# Nanobody substitutions against a DUF3343 domain-containing protein

Target, DUF3343 domain-containing protein: MNEYVIVFSSSFYTAAYARDRLLQAGINTNLMKTPAQLFGSCGYGITLITNEEGLERIKATLRQNQINWRAIFRLENERGILRYQAV

Starting nanobody (numbered sequentially, not by an antibody scheme): QVQLQESGGGLVQAGGSLRLSCAASGRTSIINIMGWFRKAPGKEREFVAAIRLSSGSTYYADSVKGRFAFSRDNAKNTVYLQMNSLKPEDTAVYYCVAIVIEGETDPPSTIIFYWGQGTQVTVSS

The predicted pose of the binder on its target:
């Protein structure tokens, strides 16, 4: 289980729509309260905790709803340093 | 290696002001963004304010807009948060953050958050 941040390059409505479509597919996510600009992107994002299978279901669900994302980051803890690694 | 030291917290009456400081040391030339988050009892850590060092662009949470102001002293690698018109709901531990964005790609390959140890702000009614 890992924490992921998915950043979209569009309006708040895209992130909210993505959350709604994922919820309808049984996948709970949270709207990111941190400005996406802190992740080197413009726009809004979602966060969740899942595994590799869950992440692939998320990507499939987003593709089926024609939702493009700018980046997906995995939170990694390395010797007490927290990193968001692009995946 | 980036180290952050917060200061300036304390006890203040509602309507009062405090100025938080965050001094960065170590490899400060790699820092892209500096900012503040806060954690109140029973609440999740929340974003307060940030500045992109390359452009000077600032970002504020809606709950603090108009009351808090960001400034910096580039020569001292220090950022400040001026907190005015303080309310009891501003009571929290305030954490300085430095964000390093690595990679030449868009999107970047790695984003690193360095955190300070926090400084307590208590606003009494």
């Amino acid at each position: 289980m890992n924490e992921y941040v998915i950043v979209f390059s569009s309006s708040f409505y895209t992130a909210a729509y993505a959350r709604d479509r994922l919820l309808q597919a049984g996948i709970n996510t949270n709207l990111m309260k941190t400005p996406a600009q802190l992740f080197g992107s413009c726009g809004y994002g979602i966060t969740l905790i899942t595994n590799e299978e869950g992440l692939e279901r998320i990507k499939a669900t987003l593709r089926q709803n024609q939702i493009n994302w700018r980046a997906i980051f995995r939170l990694e803890n390395e010797r007490g340093i927290l990193r968001y690694q692009a995946v | 290696q980036v180290q952050l030291q917060e200061s300036g917290g304390g006890l203040v009456q509602a309507g009062g002001s405090l100025r938080l400081s965050c001094a960065a040391s170590g490899r400060t030339s790699i820092i892209n963004i500096m900012g503040w988050f806060r954690k109140a009892p029973g609440k999740e850590r929340e974003f307060v304010a940030a500045i992109r060092l390359s452009s000077g662009s600032t970002y504020y949470a809606d709950s603090v807009k108009g009351r808090f102001a960001f400034s910096r002293d580039n020569a001292k690698n220090t950022v400040y948060l001026q907190m005015n018109s303080l309310k009891p709901e501003d009571t929290a531990v305030y954490y300085c953050v430095a964000i390093v964005i690595e990679g030449e790609t868009d999107p970047p390959s790695t984003i690193i958050f360095y955190w300070g140890q926090g400084t307590q702000v208590t606003v009494s009614s």

All structures here, and every gain, loss or lack of change, were computed rather than measured.

## 1. D106→E

With D106→E in CDR3, predicted affinity stayed about level. Aspartate and glutamate both formed a salt bridge with target R70, so the extra methylene seemed to be tolerated without adding anything. The starting design was kept.

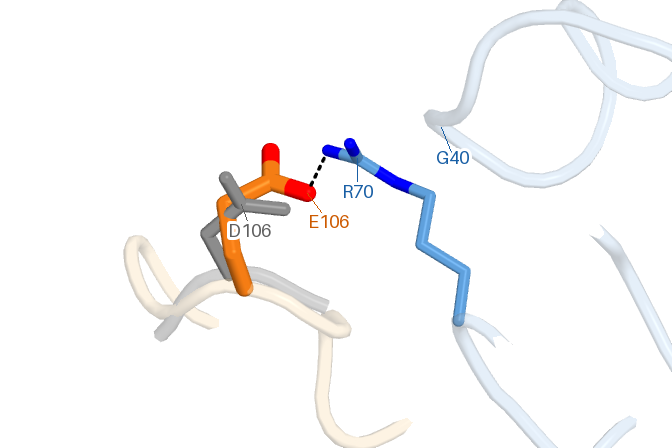
D106→E beside target G40 and R70, with the old side chain gray, the new one orange and target residues blue. In every panel, a dashed line is a polar contact in that particular model; the description keeps to bonds found in a majority of the models.

## 2. T110→L + I111→R

Predicted affinity fell sharply for T110→L + I111→R in CDR3. T110 had lain against target R83 and hydrogen-bonded to Q85, while I111 had met the rings of target F39 and F73. The mutant could not be placed reliably. A charge in that aromatic patch was a plausible cause, but the two substitutions were not separated.

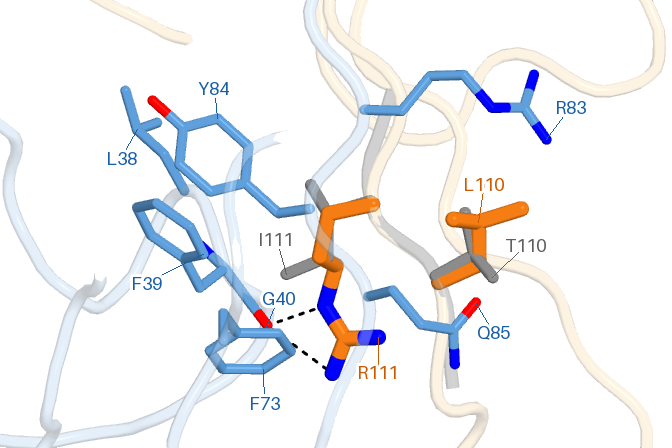
T110→L + I111→R with target F39, F73, R83 and Q85.

## 3. R52→F + I101→R

R52→F in CDR2 + I101→R in CDR3 had a strongly negative predicted effect. R52 had donated a hydrogen bond to the backbone of target Q37, which a phenylalanine side chain cannot do, and I101 had only grazed target G40. With no dependable model of the complex, the share of each substitution remained unknown.

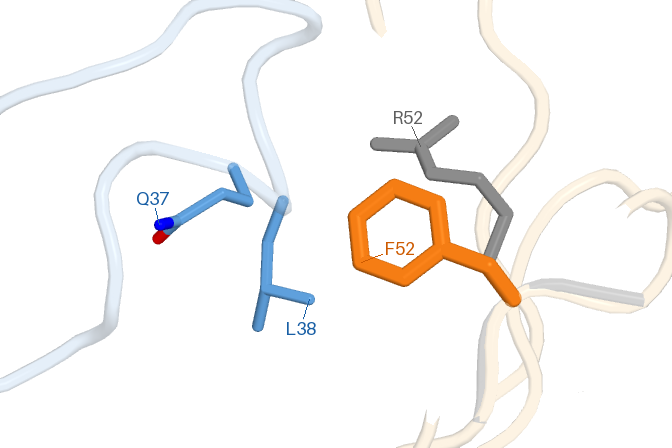
R52→F near target Q37 and L38, with the mutant overlaid on the earlier design's pose.

## 4. A50→P

Predicted affinity fell with A50→P in CDR2. Alanine had lightly touched target L38, and proline made no consistent contact. Binder F37 also lost target L38, and binder P108 lost target F73. Proline lacks a backbone NH and may have distorted the strand supporting this face.

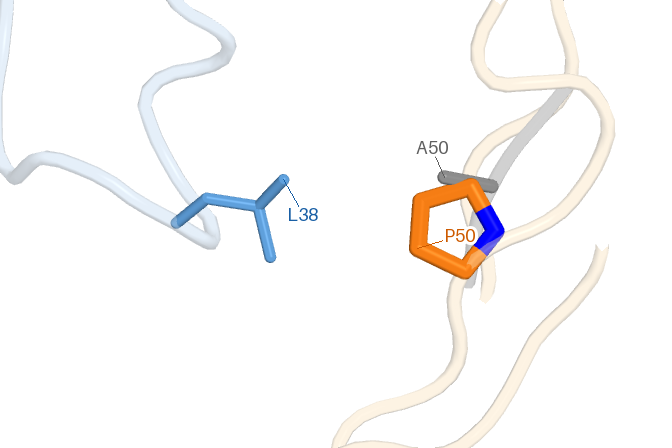
A50→P next to target L38.

## 5. S109→G

The predicted effect of S109→G in CDR3 was about neutral, and it was not carried forward. Glycine kept the main-chain hydrogen bond with target A86 but lost the one to Q85, while binder F37 gained target T34. The serine side chain appeared dispensable.

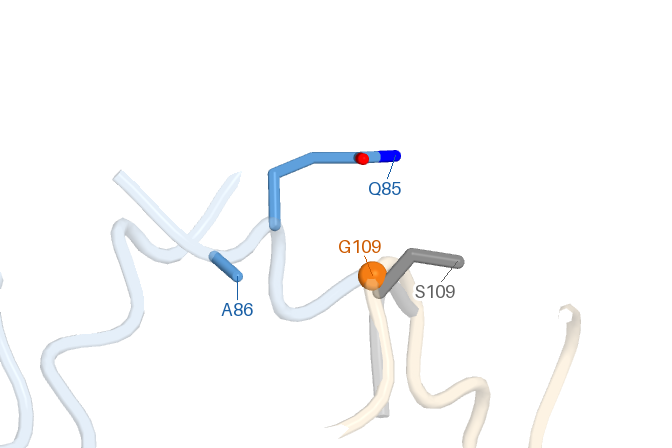
S109→G alongside target Q85 and A86.

## 6. A50→L + F113→I

For A50→L in CDR2 + F113→I in CDR3, the predicted effect was negative. A50 had sat at the edge of target L38, and F113 had rested against target F39 and Y84. The mutant's placement was uncertain. Either crowding at position 50 or loss of the ring at 113 could have been responsible.

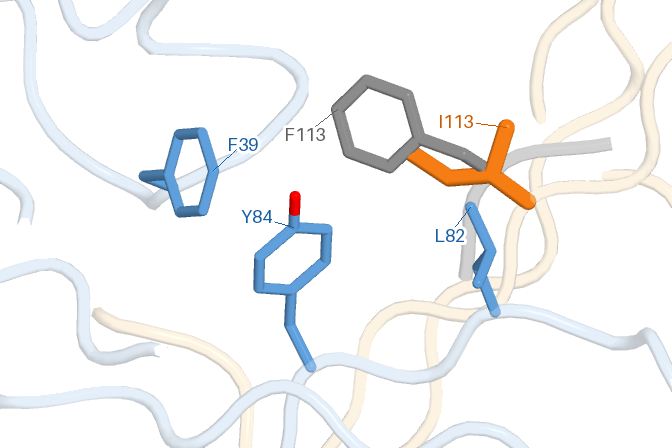
F113→I with target F39, L82 and Y84.

## 7. I99→V + I111→M

The CDR3 pair I99→V + I111→M lowered predicted affinity. I99 had contacted target L38, and I111 target F39 and F73. Both replacements were hydrophobic, one shorter and the other more flexible, which suggested that shape mattered as well as polarity. No reliable binding geometry emerged to show which was at fault.

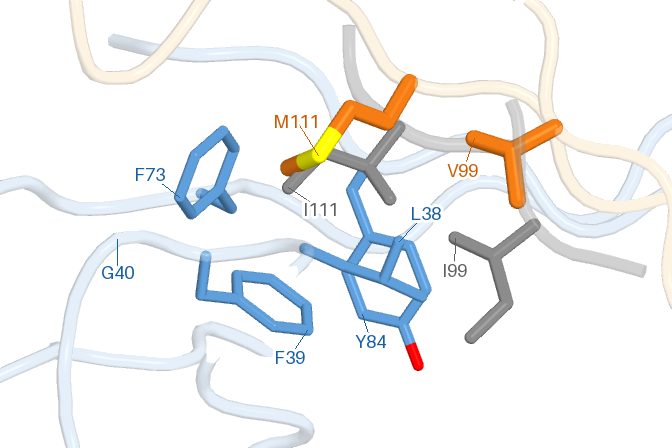
I99→V + I111→M near target L38, F39 and F73.

## 8. P108→N

P108→N in CDR3 brought a large fall in predicted affinity. Proline had sat against target F73, and the mutant had no well-defined position on the target. Asparagine probably removed both a nonpolar contact and a restraint on the loop's backbone.

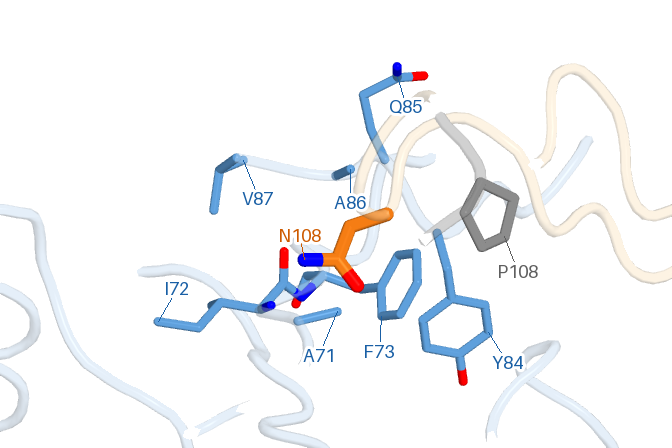
P108→N near target A71, F73 and A86, superposed on the earlier pose.

## 9. Y59→E + D106→A

The predicted effect of Y59→E in CDR2 + D106→A in CDR3 was strongly negative. The pair replaced a ring lying on target Q37 with a charged group and removed the acid that paired with target R70. The resulting complex was too uncertain to show which change mattered more.

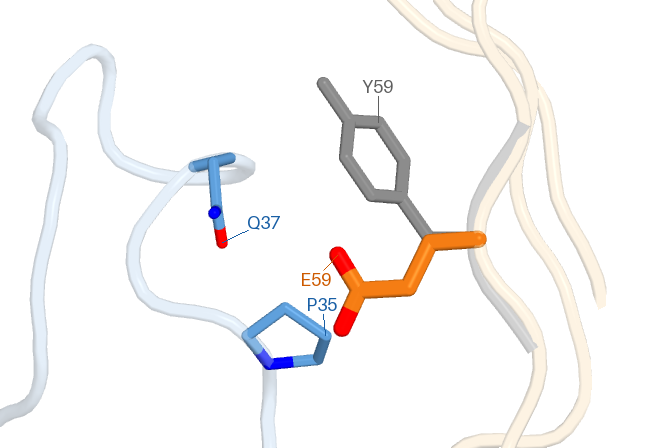
Y59→E near target P35 and Q37, laid onto the earlier pose.

## 10. F113→Y

F113→Y added one hydroxyl to CDR3, and predicted affinity fell. Tyrosine kept the backbone hydrogen bond with target L82 and the contact with Y84, but leaned on L82 in place of F39. Binder F37 and F47 lost target L38, F47 also lost P35, and binder I33, F47 and A50 met target Q37 instead. The hydroxyl apparently suited this hydrophobic spot poorly and shifted the interface.

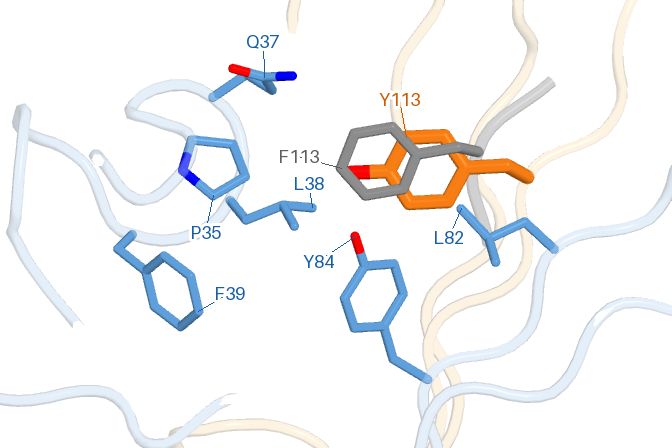
F113→Y with target L38, F39, L82 and Y84.

## 11. I111→V

Predicted affinity rose with I111→V in CDR3, and this mutant became the best design so far. Like isoleucine, valine contacted target F39 and F73 and shared a backbone hydrogen bond with target Y84. These unchanged contacts did not explain the gain, though a smaller β-branched side chain may have fitted more easily.

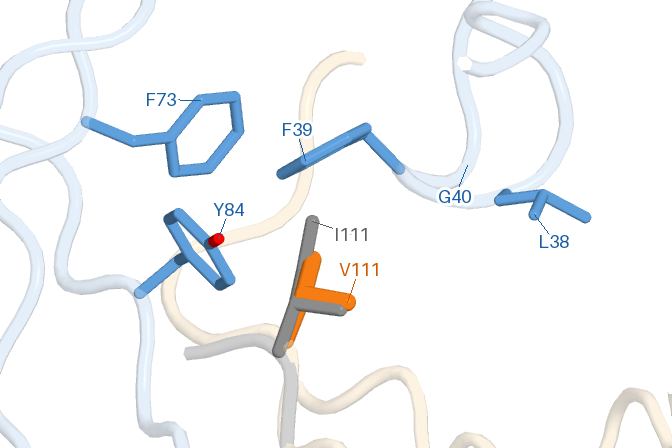
I111→V beside target F39, F73 and Y84.

## 12. I112→G + F113→L

Added to the V111 design, I112→G + F113→L in CDR3 made predicted affinity fall steeply. I112 had lain along target R83, and F113 against target F39 and Y84. The mutant found no trustworthy placement. Glycine could have loosened this segment and leucine could have fitted less well than the ring, but neither was tested alone.

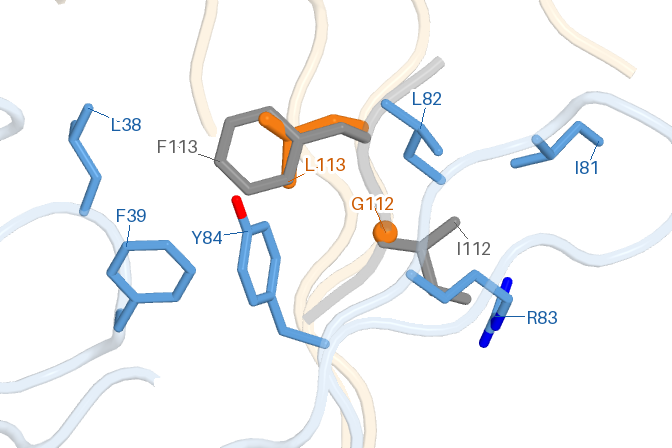
I112→G + F113→L with target F39, R83 and Y84.

## 13. P108→W

P108→W in CDR3 had a large negative predicted effect. In the best design so far, proline touched target G40 and F73; with tryptophan the binding mode was unresolved. Since both a small polar residue and a large aromatic one had fared badly, proline's compact, rigid ring was probably what counted.

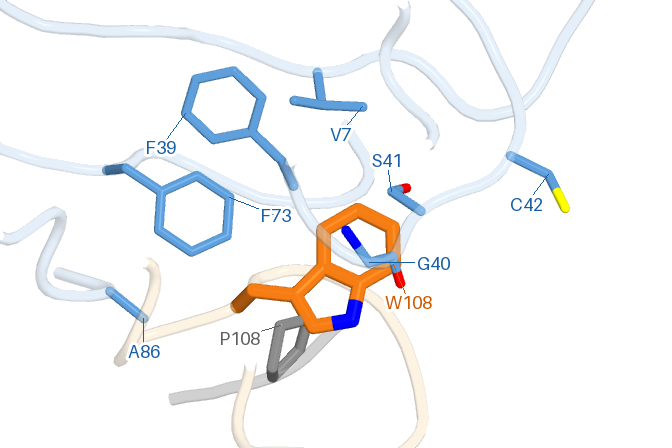
P108→W among target F39, G40 and F73, overlaid on the earlier pose.

## 14. Y59→L + T110→A

The predicted effect of Y59→L in CDR2 + T110→A in CDR3 was positive, and both joined V111 in the best design so far. Leucine kept tyrosine's contact with target Q37 and also reached P35, a nonpolar ring suited to an aliphatic partner. Alanine gave up threonine's hydrogen bond to target Q85 but touched both R83 and Q85.

Elsewhere, binder E102 gained a salt bridge with target R83, binder S109 gained a backbone hydrogen bond to target Q85, and binder R52 lost its bond to target Q37. Neither substitution could be credited alone.

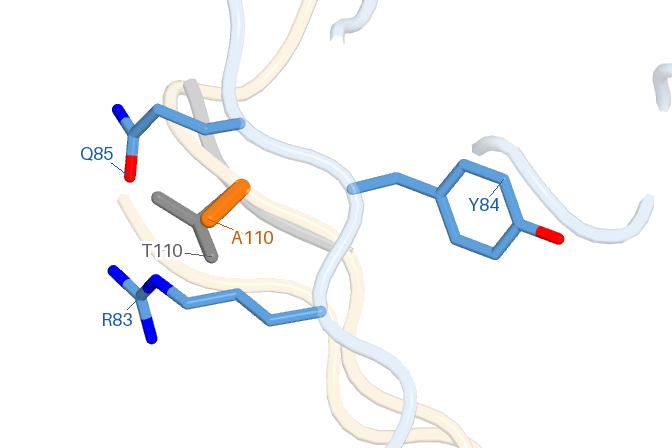
T110→A with target R83, Y84 and Q85.

## 15. D106→Y

With D106→Y in CDR3, predicted affinity rose, and the tyrosine was carried forward. The salt bridge with target R70 gave way to contacts with target G40, S41, R70 and A71. An exposed ion pair competes with water, so a broad ring covering this surface may have been worth more than the charge.

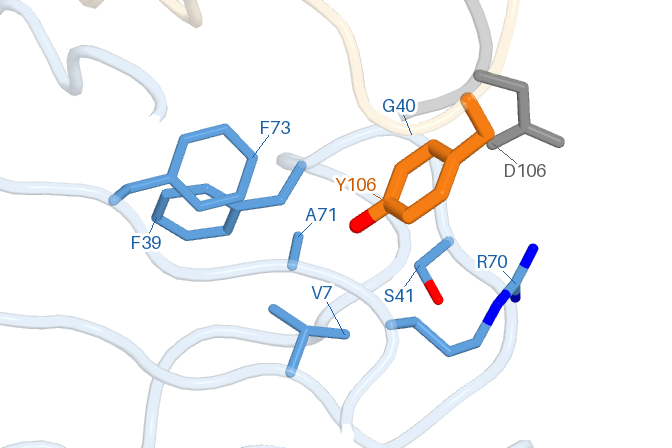
D106→Y with target G40, S41, R70 and A71.

## 16. F113→V

Predicted affinity fell a long way with F113→V in CDR3. Valine retained the backbone hydrogen bond with target L82 but lost phenylalanine's contacts with L38, F39 and Y84. Binder I33 and F47 also lost target L38 and P35, respectively, and binder E44 lost its salt bridge with target K33. Valine was evidently too short to fill the site.

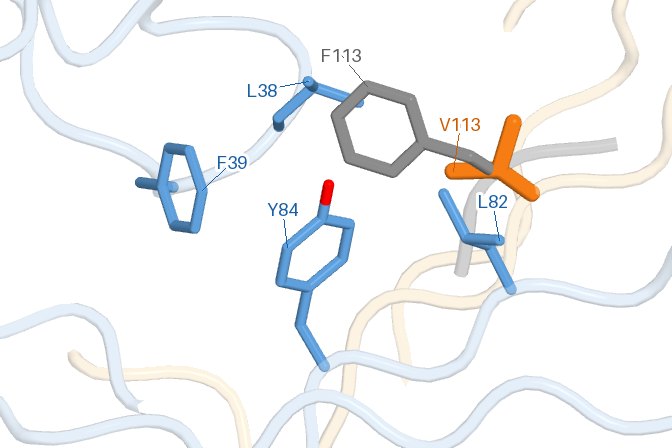
F113→V near target L38, F39, L82 and Y84.

## 17. A110→N

A110→N in CDR3 left predicted affinity essentially unchanged, so alanine stayed. Both residues touched target R83, although binder S109 lost its backbone hydrogen bond to target Q85 in the mutant. The position seemed to accept a small side chain, polar or not.

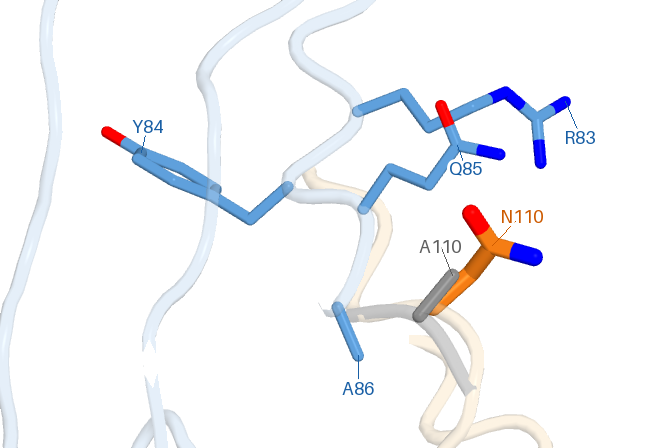
A110→N beside target R83 and Q85.

## 18. I101→T

For I101→T in CDR3, the predicted effect was negative. Isoleucine had only brushed target L38 and G40, and threonine made no lasting contact. Binder Y106 lost target A71, and binder P108 moved from target F73 toward F39 and G40. I101 may therefore have helped by holding the loop in shape.

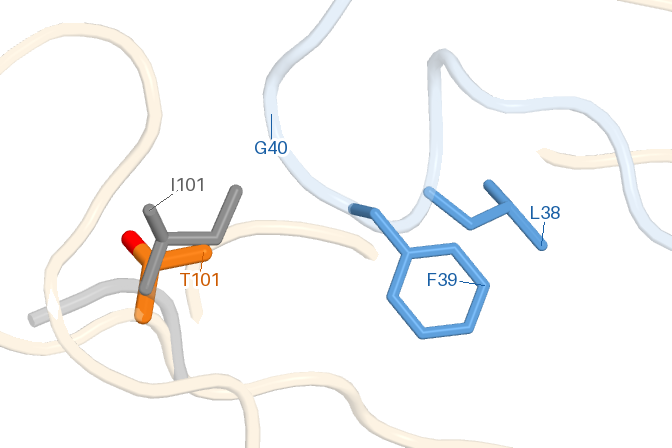
I101→T near target L38, F39 and G40.

## 19. R52→N + Y106→V

R52→N in CDR2 + Y106→V in CDR3 sharply lowered predicted affinity. Position 52 was marginal to target Q37 before and after, whereas valine only skimmed target G40 and R70, leaving most of tyrosine's patch uncovered. Binder F37 and F47 lost target L38, and binder E44 lost target K33. The missing ring was a likely contributor, but a role for R52→N could not be excluded.

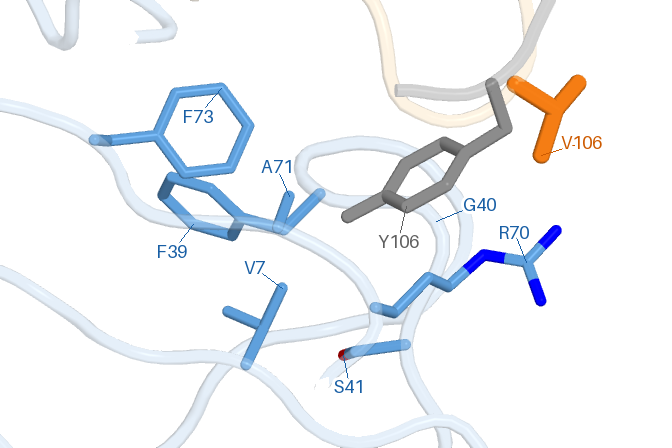
Y106→V with target G40, S41, R70 and A71.

## The resulting design

The best design overall was mutant 15, carrying Y59→L + D106→Y + T110→A + I111→V. Its predicted affinity was far above that of the start, and its interface was modelled with confidence.

Final sequence: QVQLQESGGGLVQAGGSLRLSCAASGRTSIINIMGWFRKAPGKEREFVAAIRLSSGSTLYADSVKGRFAFSRDNAKNTVYLQMNSLKPEDTAVYYCVAIVIEGETYPPSAVIFYWGQGTQVTVSS

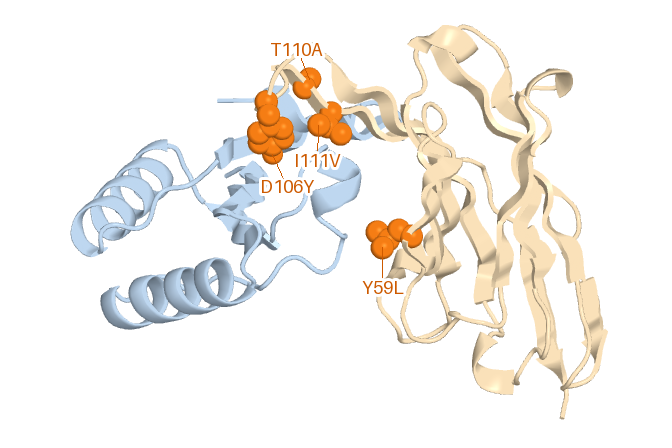
The whole final complex, with the target pale blue, the binder pale orange and side chains that differ from the start as orange spheres.

## What the predictions favored

The predictions favored a CDR3 running along the target's L82–A86 strand, with main-chain hydrogen bonds from binder S109 to target A86, V111 to Y84 and F113 to L82. Binder V111 and F113 filled the hydrophobic surface around target F39, F73 and Y84. Valine did best at 111, and phenylalanine beat both tyrosine and valine at 113.

Target L38, on a helix, called for nonpolar partners, supplied by binder I33, F37, F47, I99 and F113, with binder L59 covering target P35 and Q37. Near target R70, tyrosine at binder position 106 outdid the acidic residues, and target F73 was best served by proline at 108. Binder E44 and E102 paired with target K33 and R83, though neither was varied. Binder positions 109 and 110 tolerated other small residues.

The changes to avoid were replacing binder P108 or F113, putting proline at 50, and putting threonine at 101, where even a residue with little direct contact mattered. Arginine at 101 or 111 and glutamate at 59 also accompanied large predicted losses, but only in double mutants.